# Nanobody design against a Shimia DUF5333 protein

The target was a DUF5333 domain-containing protein from unclassified Shimia, possibly a single domain of it.

Target sequence: MKRLISAALLGSIVLAGGAGGASAKPSLREVEEIYEPLYWALVAFEIADACDSLEGRKLKGATDGWALVRKARSLGYSNEEIRAFLDSDEEKARMRARGDAYFKHKGASHENPETFCALGRAEMERNSQIGVYLRAK

Starting nanobody, numbered sequentially along the chain: QVQLVESGGGLVQAGGSLRLSCAASGITDDILFMGWYRQAPGKERELVAGIDSFRGKIYYADSVKGRFTISRDNAKNTVYLQMNSLKPEDTAVYYCAAVLSTSTNPFYWGQGTQVTVSS

Modelled complex:
Amino acid sequence: MKRLISAALLGSIVLAGGAGGASAKPSLREVEEIYEPLYWALVAFEIADACDSLEGRKLKGATDGWALVRKARSLGYSNEEIRAFLDSDEEKARMRARGDAYFKHKGASHENPETFCALGRAEMERNSQIGVYLRAK
Amino acid sequence: QVQLVESGGGLVQAGGSLRLSCAASGITDDILFMGWYRQAPGKERELVAGIDSFRGKIYYADSVKGRFTISRDNAKNTVYLQMNSLKPEDTAVYYCAAVLSTSTNPFYWGQGTQVTVSS
């Protein structure tokens, strides 16, 4: 899963629902309206990377990602704070662990890449927050 | 008004080279990203190369790594795409793209320039 965050599209993106003052703002990991959309997009692109018959909608990912950066800035997070979150090894590992737990729960395993294809198609059929980033090749 | 103007497209034989330019005008705030997308008939628009000034990274599509080089002239707000060892599969309309820090528009696009690589 080292690639989960690096599979994120151009200018990977984050952004915040923290309400505190500049020095007291919650970590971006705690800002659900930023963290959750980022997480779901990264999961979708991991599925696409693991499944030969699916691909991720990369322009949509980039579009939504830049919108999230602007949202974090509007909530008072600086460029430096946003970059630090995106580049943090601890936050990458945390997001990786959450993604791995989701895949295990859904029965997707890298030992059998077809399980990621089945998962991806199920999410597409549900029109889920993951499925909206996927399409058949 | 933000405008992106591409130039440098054309017809070239396989193995040849082209250099694309994109001049940006009307820029009133920070450029977070500037780069190139391409679209071949029947396909979705895809990233070719980009300069992400927000994270300080340069991106290339896997299909062009080692053959294409993106560069930027900050004094002119211009990006260039040097395309070497061109292949027929590089045939597409090439679009300049930019992301600005305060705009509600996620991407600004140029009109596109056709690149055709004959075998």
């Amino acid at each position: 899963m080292k690639r989960l965050i690096s599979a994120a599209l151009l200018g990977s993106i984050v952004l915040a629902g923290g309400a505190g003052g500049a020095s007291a703002k919650p970590s971006l990991r705690e800002v659900e309206e930023i963290y959750e959309p980022l997480y779901w997009a990264l999961v979708a692109f991991e599925i696409a990377d693991a499944c030969d018959s699916l691909e991720g909608r990369k322009l949509k990912g980039a579009t939504d990602g830049w919108a999230l950066v602007r949202k974090a800035r509007s909530l008072g997070y600086s460029n430096e704070e946003i970059r630090a979150f995106l580049d943090s090894d601890e936050e990458k590992a945390r997001m990786r662990a959450r993604g791995d737990a989701y895949f295990k729960h859904k029965g997707a395993s890298h030992e059998n890449p077809e399980t990621f294809c089945a998962l991806g198609r199920a999410e597409m059929e549900r029109n889920s927050q993951i499925g909206v980033y996927l399409r058949a090749k | 008004q933000v405008q992106l103007v591409e130039s440098g497209g054309g017809l070239v034989q396989a193995g040849g080279s082209l250099r694309l330019s994109c001049a940006a005008s009307g820029i009133t705030d920070d450029i977070l990203f500037m780069g190139w997308y391409r679209q071949a008939p029947g396909k979705e628009r895809e990233l070719v190369a980009g300069i992400d000034s927000f994270r300080g990274k340069i991106y290339y599509a896997d299909s062009v790594k080692g053959r294409f080089t993106i560069s930027r002239d900050n004094a002119k707000n211009t990006v260039y795409l040097q395309m070497n060892s061109l292949k027929p599969e590089d045939t597409a309309v090439y679009y300049c793209a930019a992301v600005l820090s305060t705009s509600t528009n996620p991407f600004y696009w140029g009109q596109g320039t056709q690149v055709t690589v004959s075998s």

All structures and binding outcomes here were computed, and none was measured in an experiment.

## 1. Phe33Pro

The Phe33Pro mutant, modelled with the target, appeared to be a much weaker binder than the starting nanobody, which served as the template. Phe33, in the binder's CDR1, had rested against Trp66 on a target helix, and the mutant could not be placed reliably. Proline removes the aromatic ring and restricts the backbone, and either effect could have been responsible.

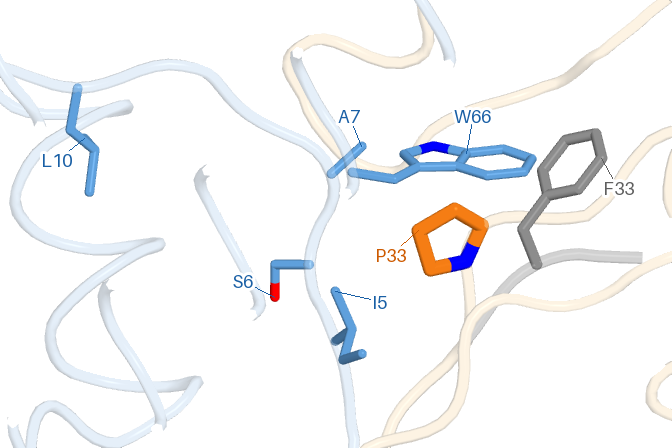
Phe33Pro near target Leu10 and Trp66, with the old side chain gray, the new one orange and target residues blue. In every panel, a dashed line is a polar contact in that particular model; only those that persist from model to model count as bonds in the text.

## 2. Ser103Phe and Asn105Ile

Following Ser103Phe and Asn105Ile, predicted binding was sharply reduced. Both CDR3 residues had made backbone hydrogen bonds with target Arg70, and no dependable binding mode remained. Larger hydrophobic side chains may have distorted this polar stretch of the loop, though their separate effects were unknown.

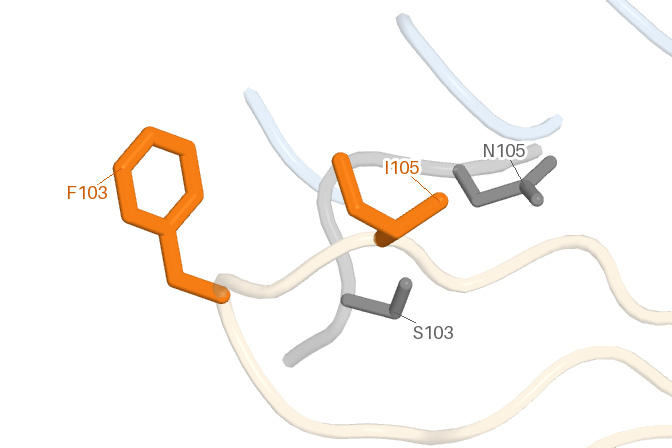
Ser103Phe and Asn105Ile overlaid on the template pose, with no target residue near enough to draw.

## 3. Ser101Gly

Under Ser101Gly, the interface was predicted to become stronger, and this mutant became the template. Before and after, this CDR3 position only grazed target Arg70 and Arg73. Elsewhere, binder Asp30 gained a salt bridge with target Arg73, while binder Leu100 lost its backbone hydrogen bond with target Arg70. Glycine's flexibility may have let the loops settle into a better arrangement.

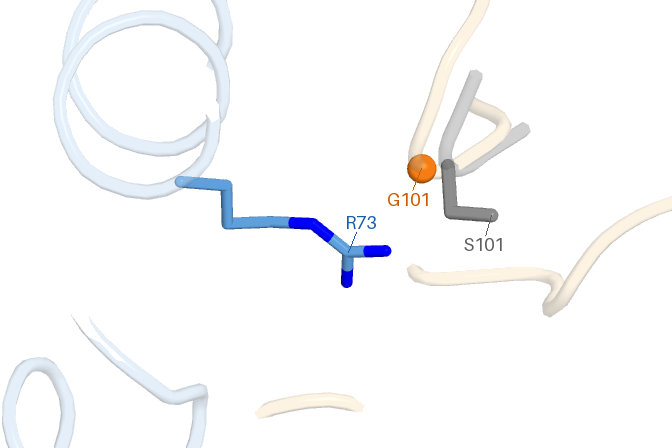
Ser101Gly beside target Arg73.

## 4. Gly101Val

When Gly101Val was applied, binding was expected to weaken, so glycine stayed. Valine hardly reached target Arg70 and Arg73 either, and the salt bridge between binder Asp30 and target Arg73 disappeared. The nonpolar side chain apparently offered nothing to offset that loss.

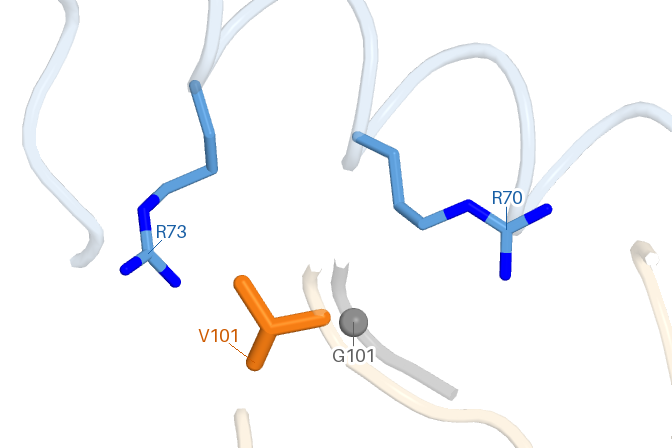
Gly101Val beside target Arg70 and Arg73.

## 5. Gly101Glu

The modelled Gly101Glu mutant seemed about as good a binder as the template, which was retained. Glutamate lay against target Arg73, formed a salt bridge and a backbone hydrogen bond with it, and hydrogen-bonded to target Asn79. However, binder Asp30 lost its salt bridge with that arginine. One acidic partner had replaced another, which plausibly explained why the added contacts brought no net gain.

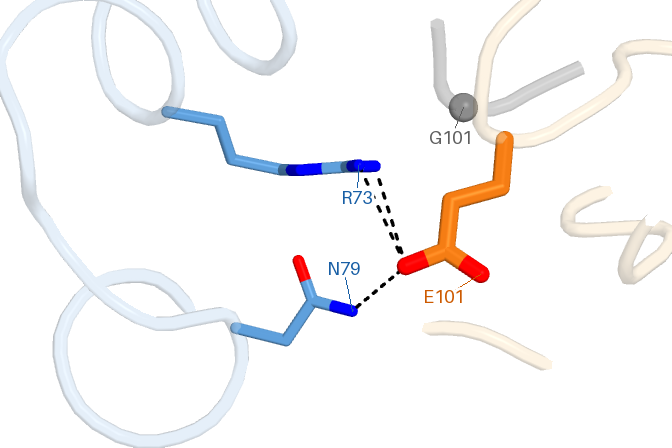
Gly101Glu with target Arg73 and Asn79.

## 6. Asp52Glu

Following Asp52Glu, computed binding fell steeply. Asp52, in CDR2, had sat against target Trp66, whereas the mutant had no reliable placement. The change preserved the charge and added only a methylene group, suggesting tight limits on side-chain length or geometry beside the tryptophan.

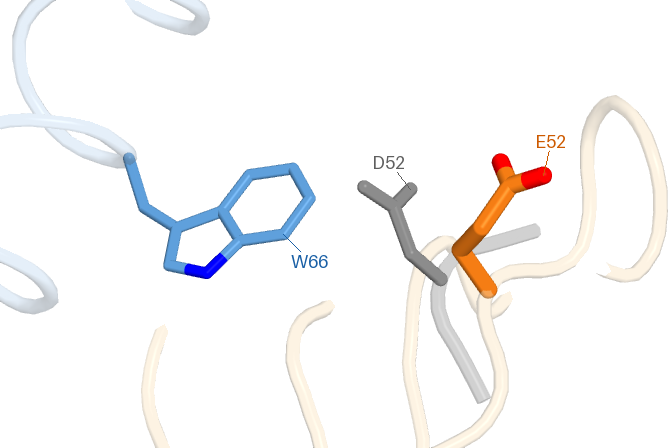
Asp52Glu overlaid on the template pose, beside target Trp66.

## 7. Phe54Ser and Pro106Glu

Under Phe54Ser and Pro106Glu, the predicted interface became far weaker. Phe54, in CDR2, had nestled among target Trp66, Val69, Asn79, Ile82 and Arg83, with a backbone hydrogen bond to Arg83. The binder shifted, and its Ser54 instead touched target Ala16 and hydrogen-bonded to that backbone.

In CDR3, Glu106 kept proline's contact with target Thr63, reached target Ala67, and formed a salt bridge and backbone hydrogen bond with target Arg70. This favorable charge pairing probably could not compensate for emptying the phenylalanine's pocket, though neither change was tested alone.

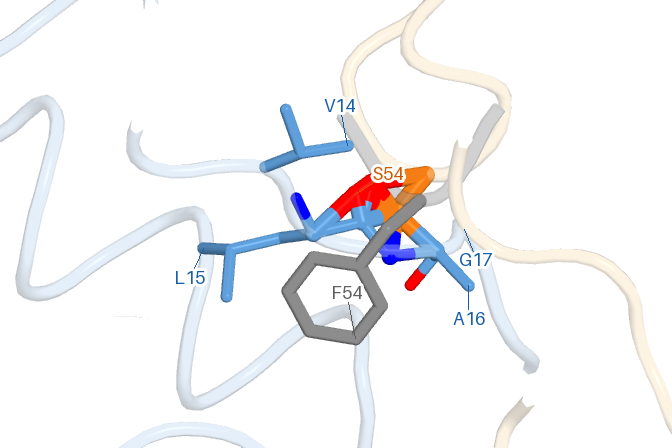
Phe54Ser near target Val14, Leu15 and Ala16, with the old binder overlaid on the new pose.

## 8. Leu32Ala, Asp52Ala, Phe54Leu and Pro106Asn

When Leu32Ala, Asp52Ala, Phe54Leu and Pro106Asn were applied, binding was expected to weaken greatly. Binder Leu32 in CDR1, Asp52 and Phe54 had all leaned on target Trp66, and binder Pro106 on target Thr63. No convincing complex emerged, perhaps because so much of the surface enclosing the tryptophan was trimmed at once.

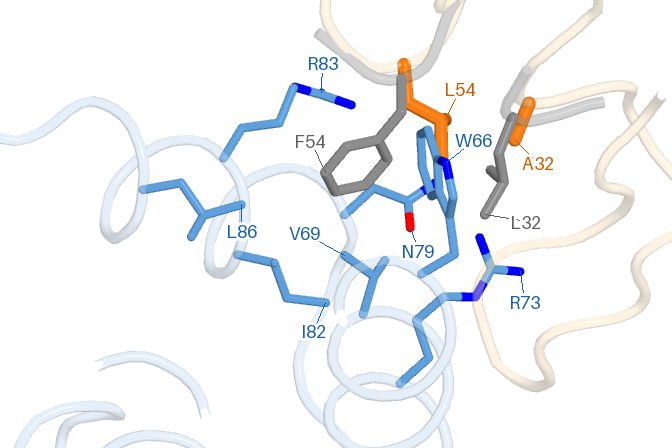
Phe54Leu and Leu32Ala overlaid on the template pose, near target Trp66, Val69 and Ile82.

## 9. Phe54Val and Phe107Arg

The mutant carrying Phe54Val and Phe107Arg was modelled as a much poorer binder, with no trustworthy pose. Binder Phe107, in CDR3, had covered target Ala62, Thr63 and Trp66. Valine would likely underfill the pocket at binder position 54, while arginine would bring a charge onto a largely nonpolar patch. Either could have sufficed.

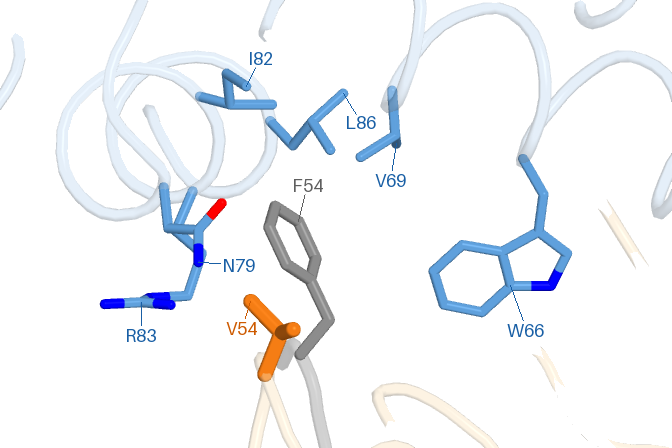
Phe54Val overlaid on the template pose, among target Trp66, Val69, Ile82 and Leu86.

## 10. Leu32Asp, Val99Asp, Gly101Asn and Ser103Leu

Following Leu32Asp, Val99Asp, Gly101Asn and Ser103Leu, predicted binding dropped heavily and the binder's position became uncertain. Binder Leu32 and Val99, the latter in CDR3, had both touched target Trp66, so charges replaced hydrophobic groups beside the ring. The other changes altered the loop facing target Arg70. No single change could be blamed.

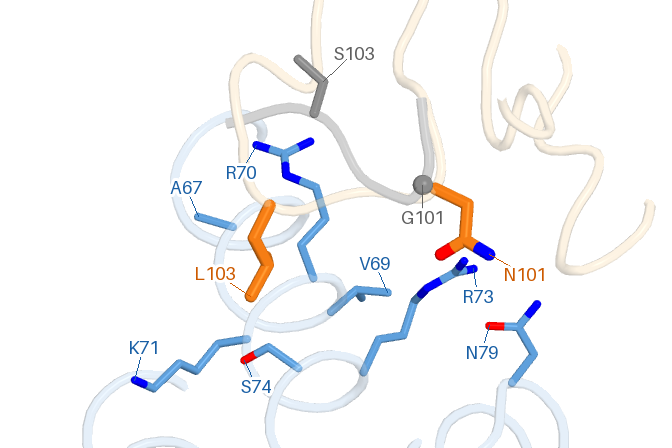
Ser103Leu and Gly101Asn overlaid on the template pose, near target Arg70 and Arg73.

## 11. Asp52Phe, Phe54Ser, Leu100Ile and Ser103Met

Under Asp52Phe, Phe54Ser, Leu100Ile and Ser103Met, the interface was predicted to weaken severely, and no reliable pose was found. The CDR2 changes may have crowded target Trp66 while vacating the neighboring pocket. In CDR3, Leu100 had only brushed target Arg70, whereas Ser103 had made a backbone hydrogen bond with it. The individual contributions remained unresolved.

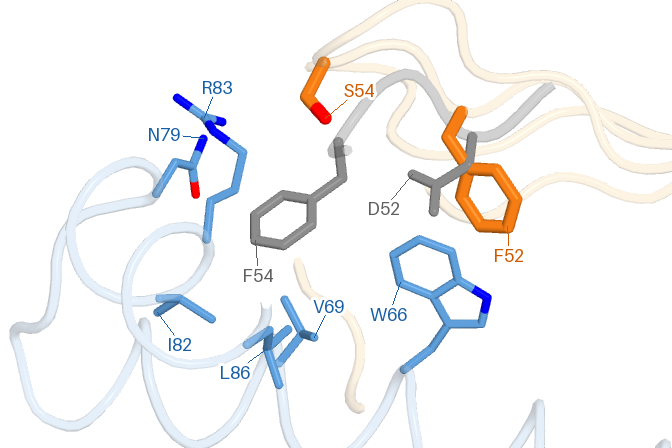
Phe54Ser and Asp52Phe overlaid on the template pose, near target Trp66, Val69 and Ile82.

## 12. Leu32Val

When Leu32Val was applied alone, expected binding weakened drastically. Leucine had lain against target Trp66, but the valine mutant could not be positioned with confidence. Valine is shorter and branches closer to the backbone, so it may have fitted poorly while offering no polar interaction in return.

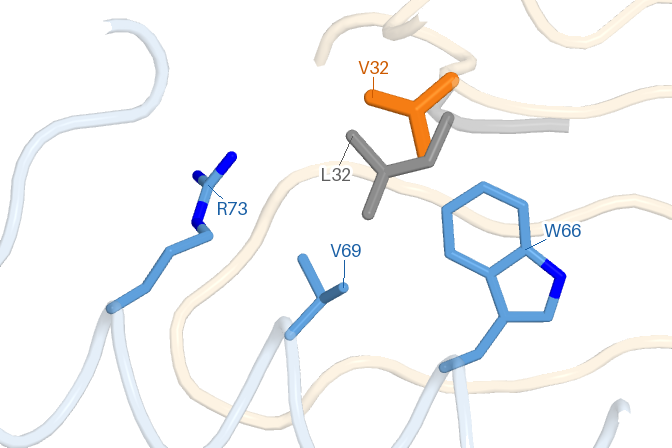
Leu32Val overlaid on the template pose, near target Trp66, Val69 and Arg73.

## 13. Leu32Val and Leu100Ala

Modelled with the target, the mutant combining Leu32Val and Leu100Ala also seemed a far weaker binder. The pose moved, and neither new residue held a consistent contact. Binder Asp30 lost its salt bridge with target Arg73, binder Asp52 left target Trp66, and binder Ser103 lost its backbone hydrogen bond with target Arg70. Shortening the peripheral Leu100 evidently did not rescue the valine.

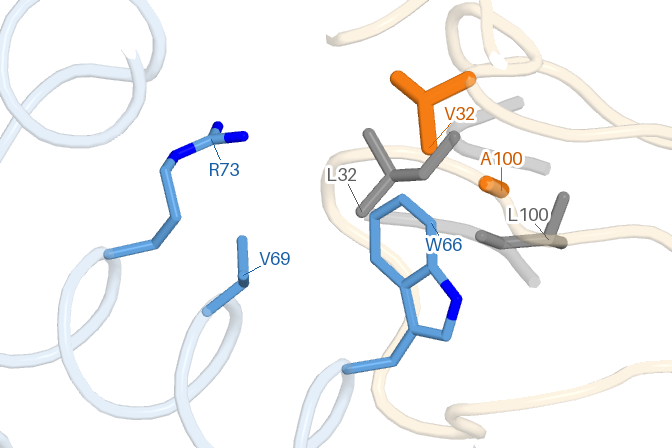
Leu32Val and Leu100Ala with target Trp66, Val69 and Arg73.

## 14. Leu32Asp and Arg55Trp

Following Leu32Asp and Arg55Trp, predicted binding was enhanced, and this mutant became the template. Binder Asp32 kept the contact with target Trp66 and took over from binder Asp30 as the salt-bridge partner of target Arg73. In CDR2, Trp55 gave up arginine's salt bridge with target Asp87 but spread across target Val14, Arg83, Leu86 and Asp87. Binder Gly101 gained a backbone hydrogen bond with target Arg73, while binder Asn105 lost one with target Arg70.

Both the new charge pairing and the broad aromatic surface could have helped. Leu32Asp had also appeared in mutant 10, so its effect probably depended on the accompanying changes.

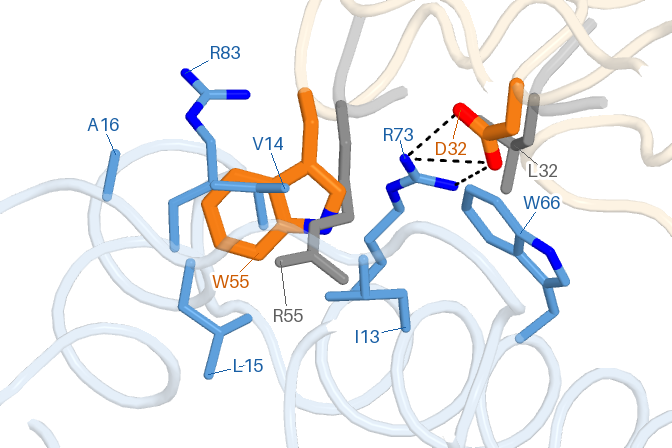
Arg55Trp and Leu32Asp with target Val14, Trp66, Arg73 and Arg83.

## 15. Phe54Leu and Trp55Lys

Under Phe54Leu and Trp55Lys, the computed interface became much weaker. The binder moved, and neither replacement kept a stable contact. The adjacent rings had together covered the target from Trp66 and Val69 across to Leu86 and Asp87, and leucine and lysine presumably could not reproduce that shape.

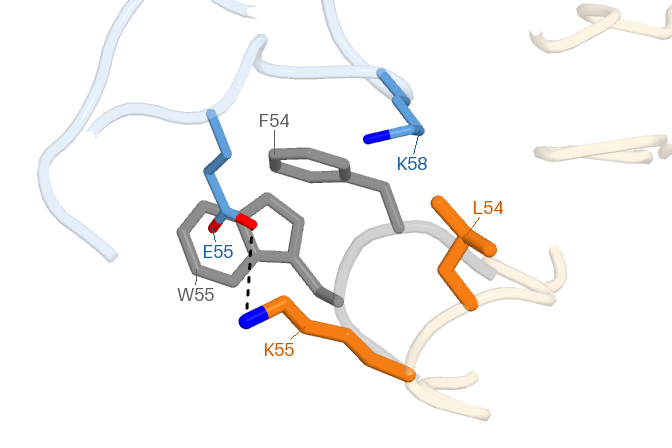
Phe54Leu and Trp55Lys near target Glu55 and Lys58, with the old binder overlaid on the new pose.

## 16. Asp32Val, Asp52Leu, Val99Ser and Pro106Asp

When Asp32Val, Asp52Leu, Val99Ser and Pro106Asp were applied, binding was expected to deteriorate greatly, with no dependable pose. Binder positions 32, 52 and 99 had bordered target Trp66, and position 106 had touched target Thr63. Valine could not maintain the salt bridge with target Arg73 and had already fared badly at position 32, making it a plausible contributor.

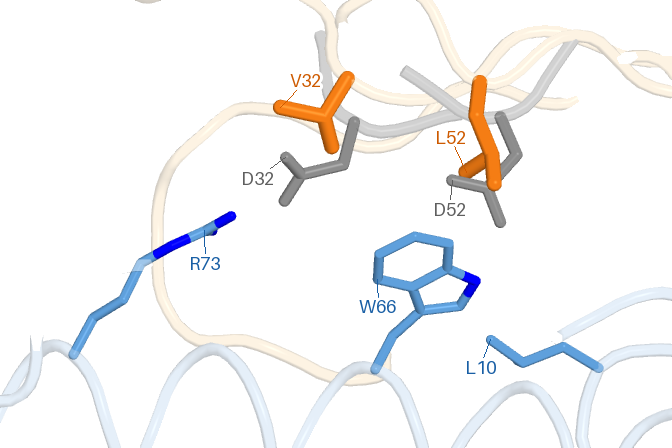
Asp52Leu and Asp32Val overlaid on the template pose, near target Leu10, Trp66 and Arg73.

## 17. Trp55Val, Lys57Met, Tyr59Gln and Val99Trp

The mutant with Trp55Val, Lys57Met, Tyr59Gln and Val99Trp was predicted to bind far more weakly and lacked a credible pose. In CDR2, Lys57 had made no lasting contact and Tyr59 had only skimmed target Gly11 and Ser12. Likelier causes were the loss of binder Trp55's broad surface and crowding of target Trp66 by the new tryptophan at binder position 99.

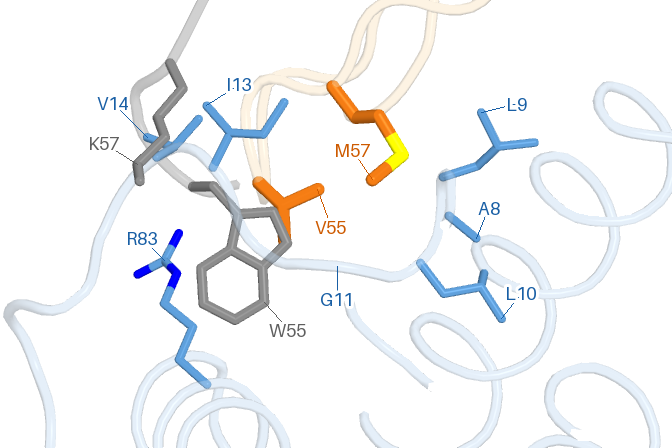
Trp55Val and Lys57Met near target Ile13, Val14 and Arg83.

## 18. Tyr59Arg, Gly101Thr, Asn105Asp and Pro106Thr

Following Tyr59Arg, Gly101Thr, Asn105Asp and Pro106Thr, predicted binding improved, and the changes were kept. Binder Thr101 retained the backbone hydrogen bond with target Arg73 and now also rested against it. Binder Asp105 restored a backbone hydrogen bond with target Arg70. Binder Thr106 kept the contact with target Thr63, reached target Trp66 and hydrogen-bonded to target Arg70. Binder Arg59 made no consistent contact.

Small polar and acidic groups plausibly suited this arginine-rich face, although no change was isolated. Branching at position 101, unhelpful with valine, may have been acceptable because threonine is polar and binder Asp32 now held target Arg73.

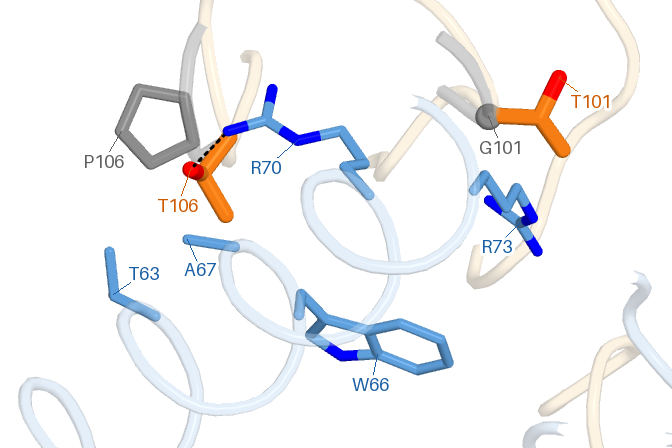
Pro106Thr and Gly101Thr with target Thr63, Trp66, Arg70 and Arg73.

## The resulting design

Mutant 18 was the best design overall, with a confidently modelled interface and far better predicted binding than the start. It carried Leu32Asp, Arg55Trp, Tyr59Arg, Ser101Thr, Asn105Asp and Pro106Thr.

Final sequence: QVQLVESGGGLVQAGGSLRLSCAASGITDDIDFMGWYRQAPGKERELVAGIDSFWGKIRYADSVKGRFTISRDNAKNTVYLQMNSLKPEDTAVYYCAAVLTTSTDTFYWGQGTQVTVSS

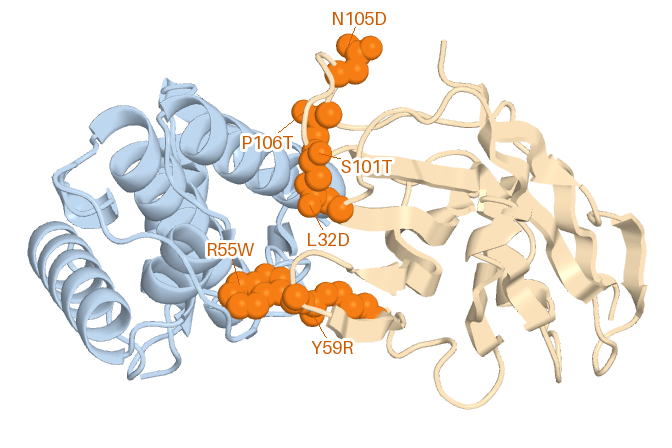
The final complex, with the target pale blue, the binder pale orange and side chains that differ from the start as orange spheres.

## What the predictions favored

The predictions favored a close fit around target Trp66, supplied by binder Phe33, Asp52, Val99 and Phe107. They favored aromatic side chains in CDR2, with Phe54 in the pocket lined by target Val69 and Ile82, and Trp55 across target Arg83, Leu86 and Asp87. Opposite target Arg70 and Arg73, they favored acidic or small polar residues: binder Asp32, Thr101, Ser103, Asp105 and Thr106. Framework contacts were never varied: binder Tyr37, Arg45 and Trp109 surrounded target Leu59, and binder Glu44 formed a salt bridge with target Arg135.

The clearest changes to avoid, each tested alone, were Phe33Pro, Asp52Glu and Leu32Val, with a smaller predicted penalty for Gly101Val. Every mutant that replaced binder Phe54 or Val99, or put a large hydrophobic residue at position 103, also fared much worse in the predictions, though always alongside other changes.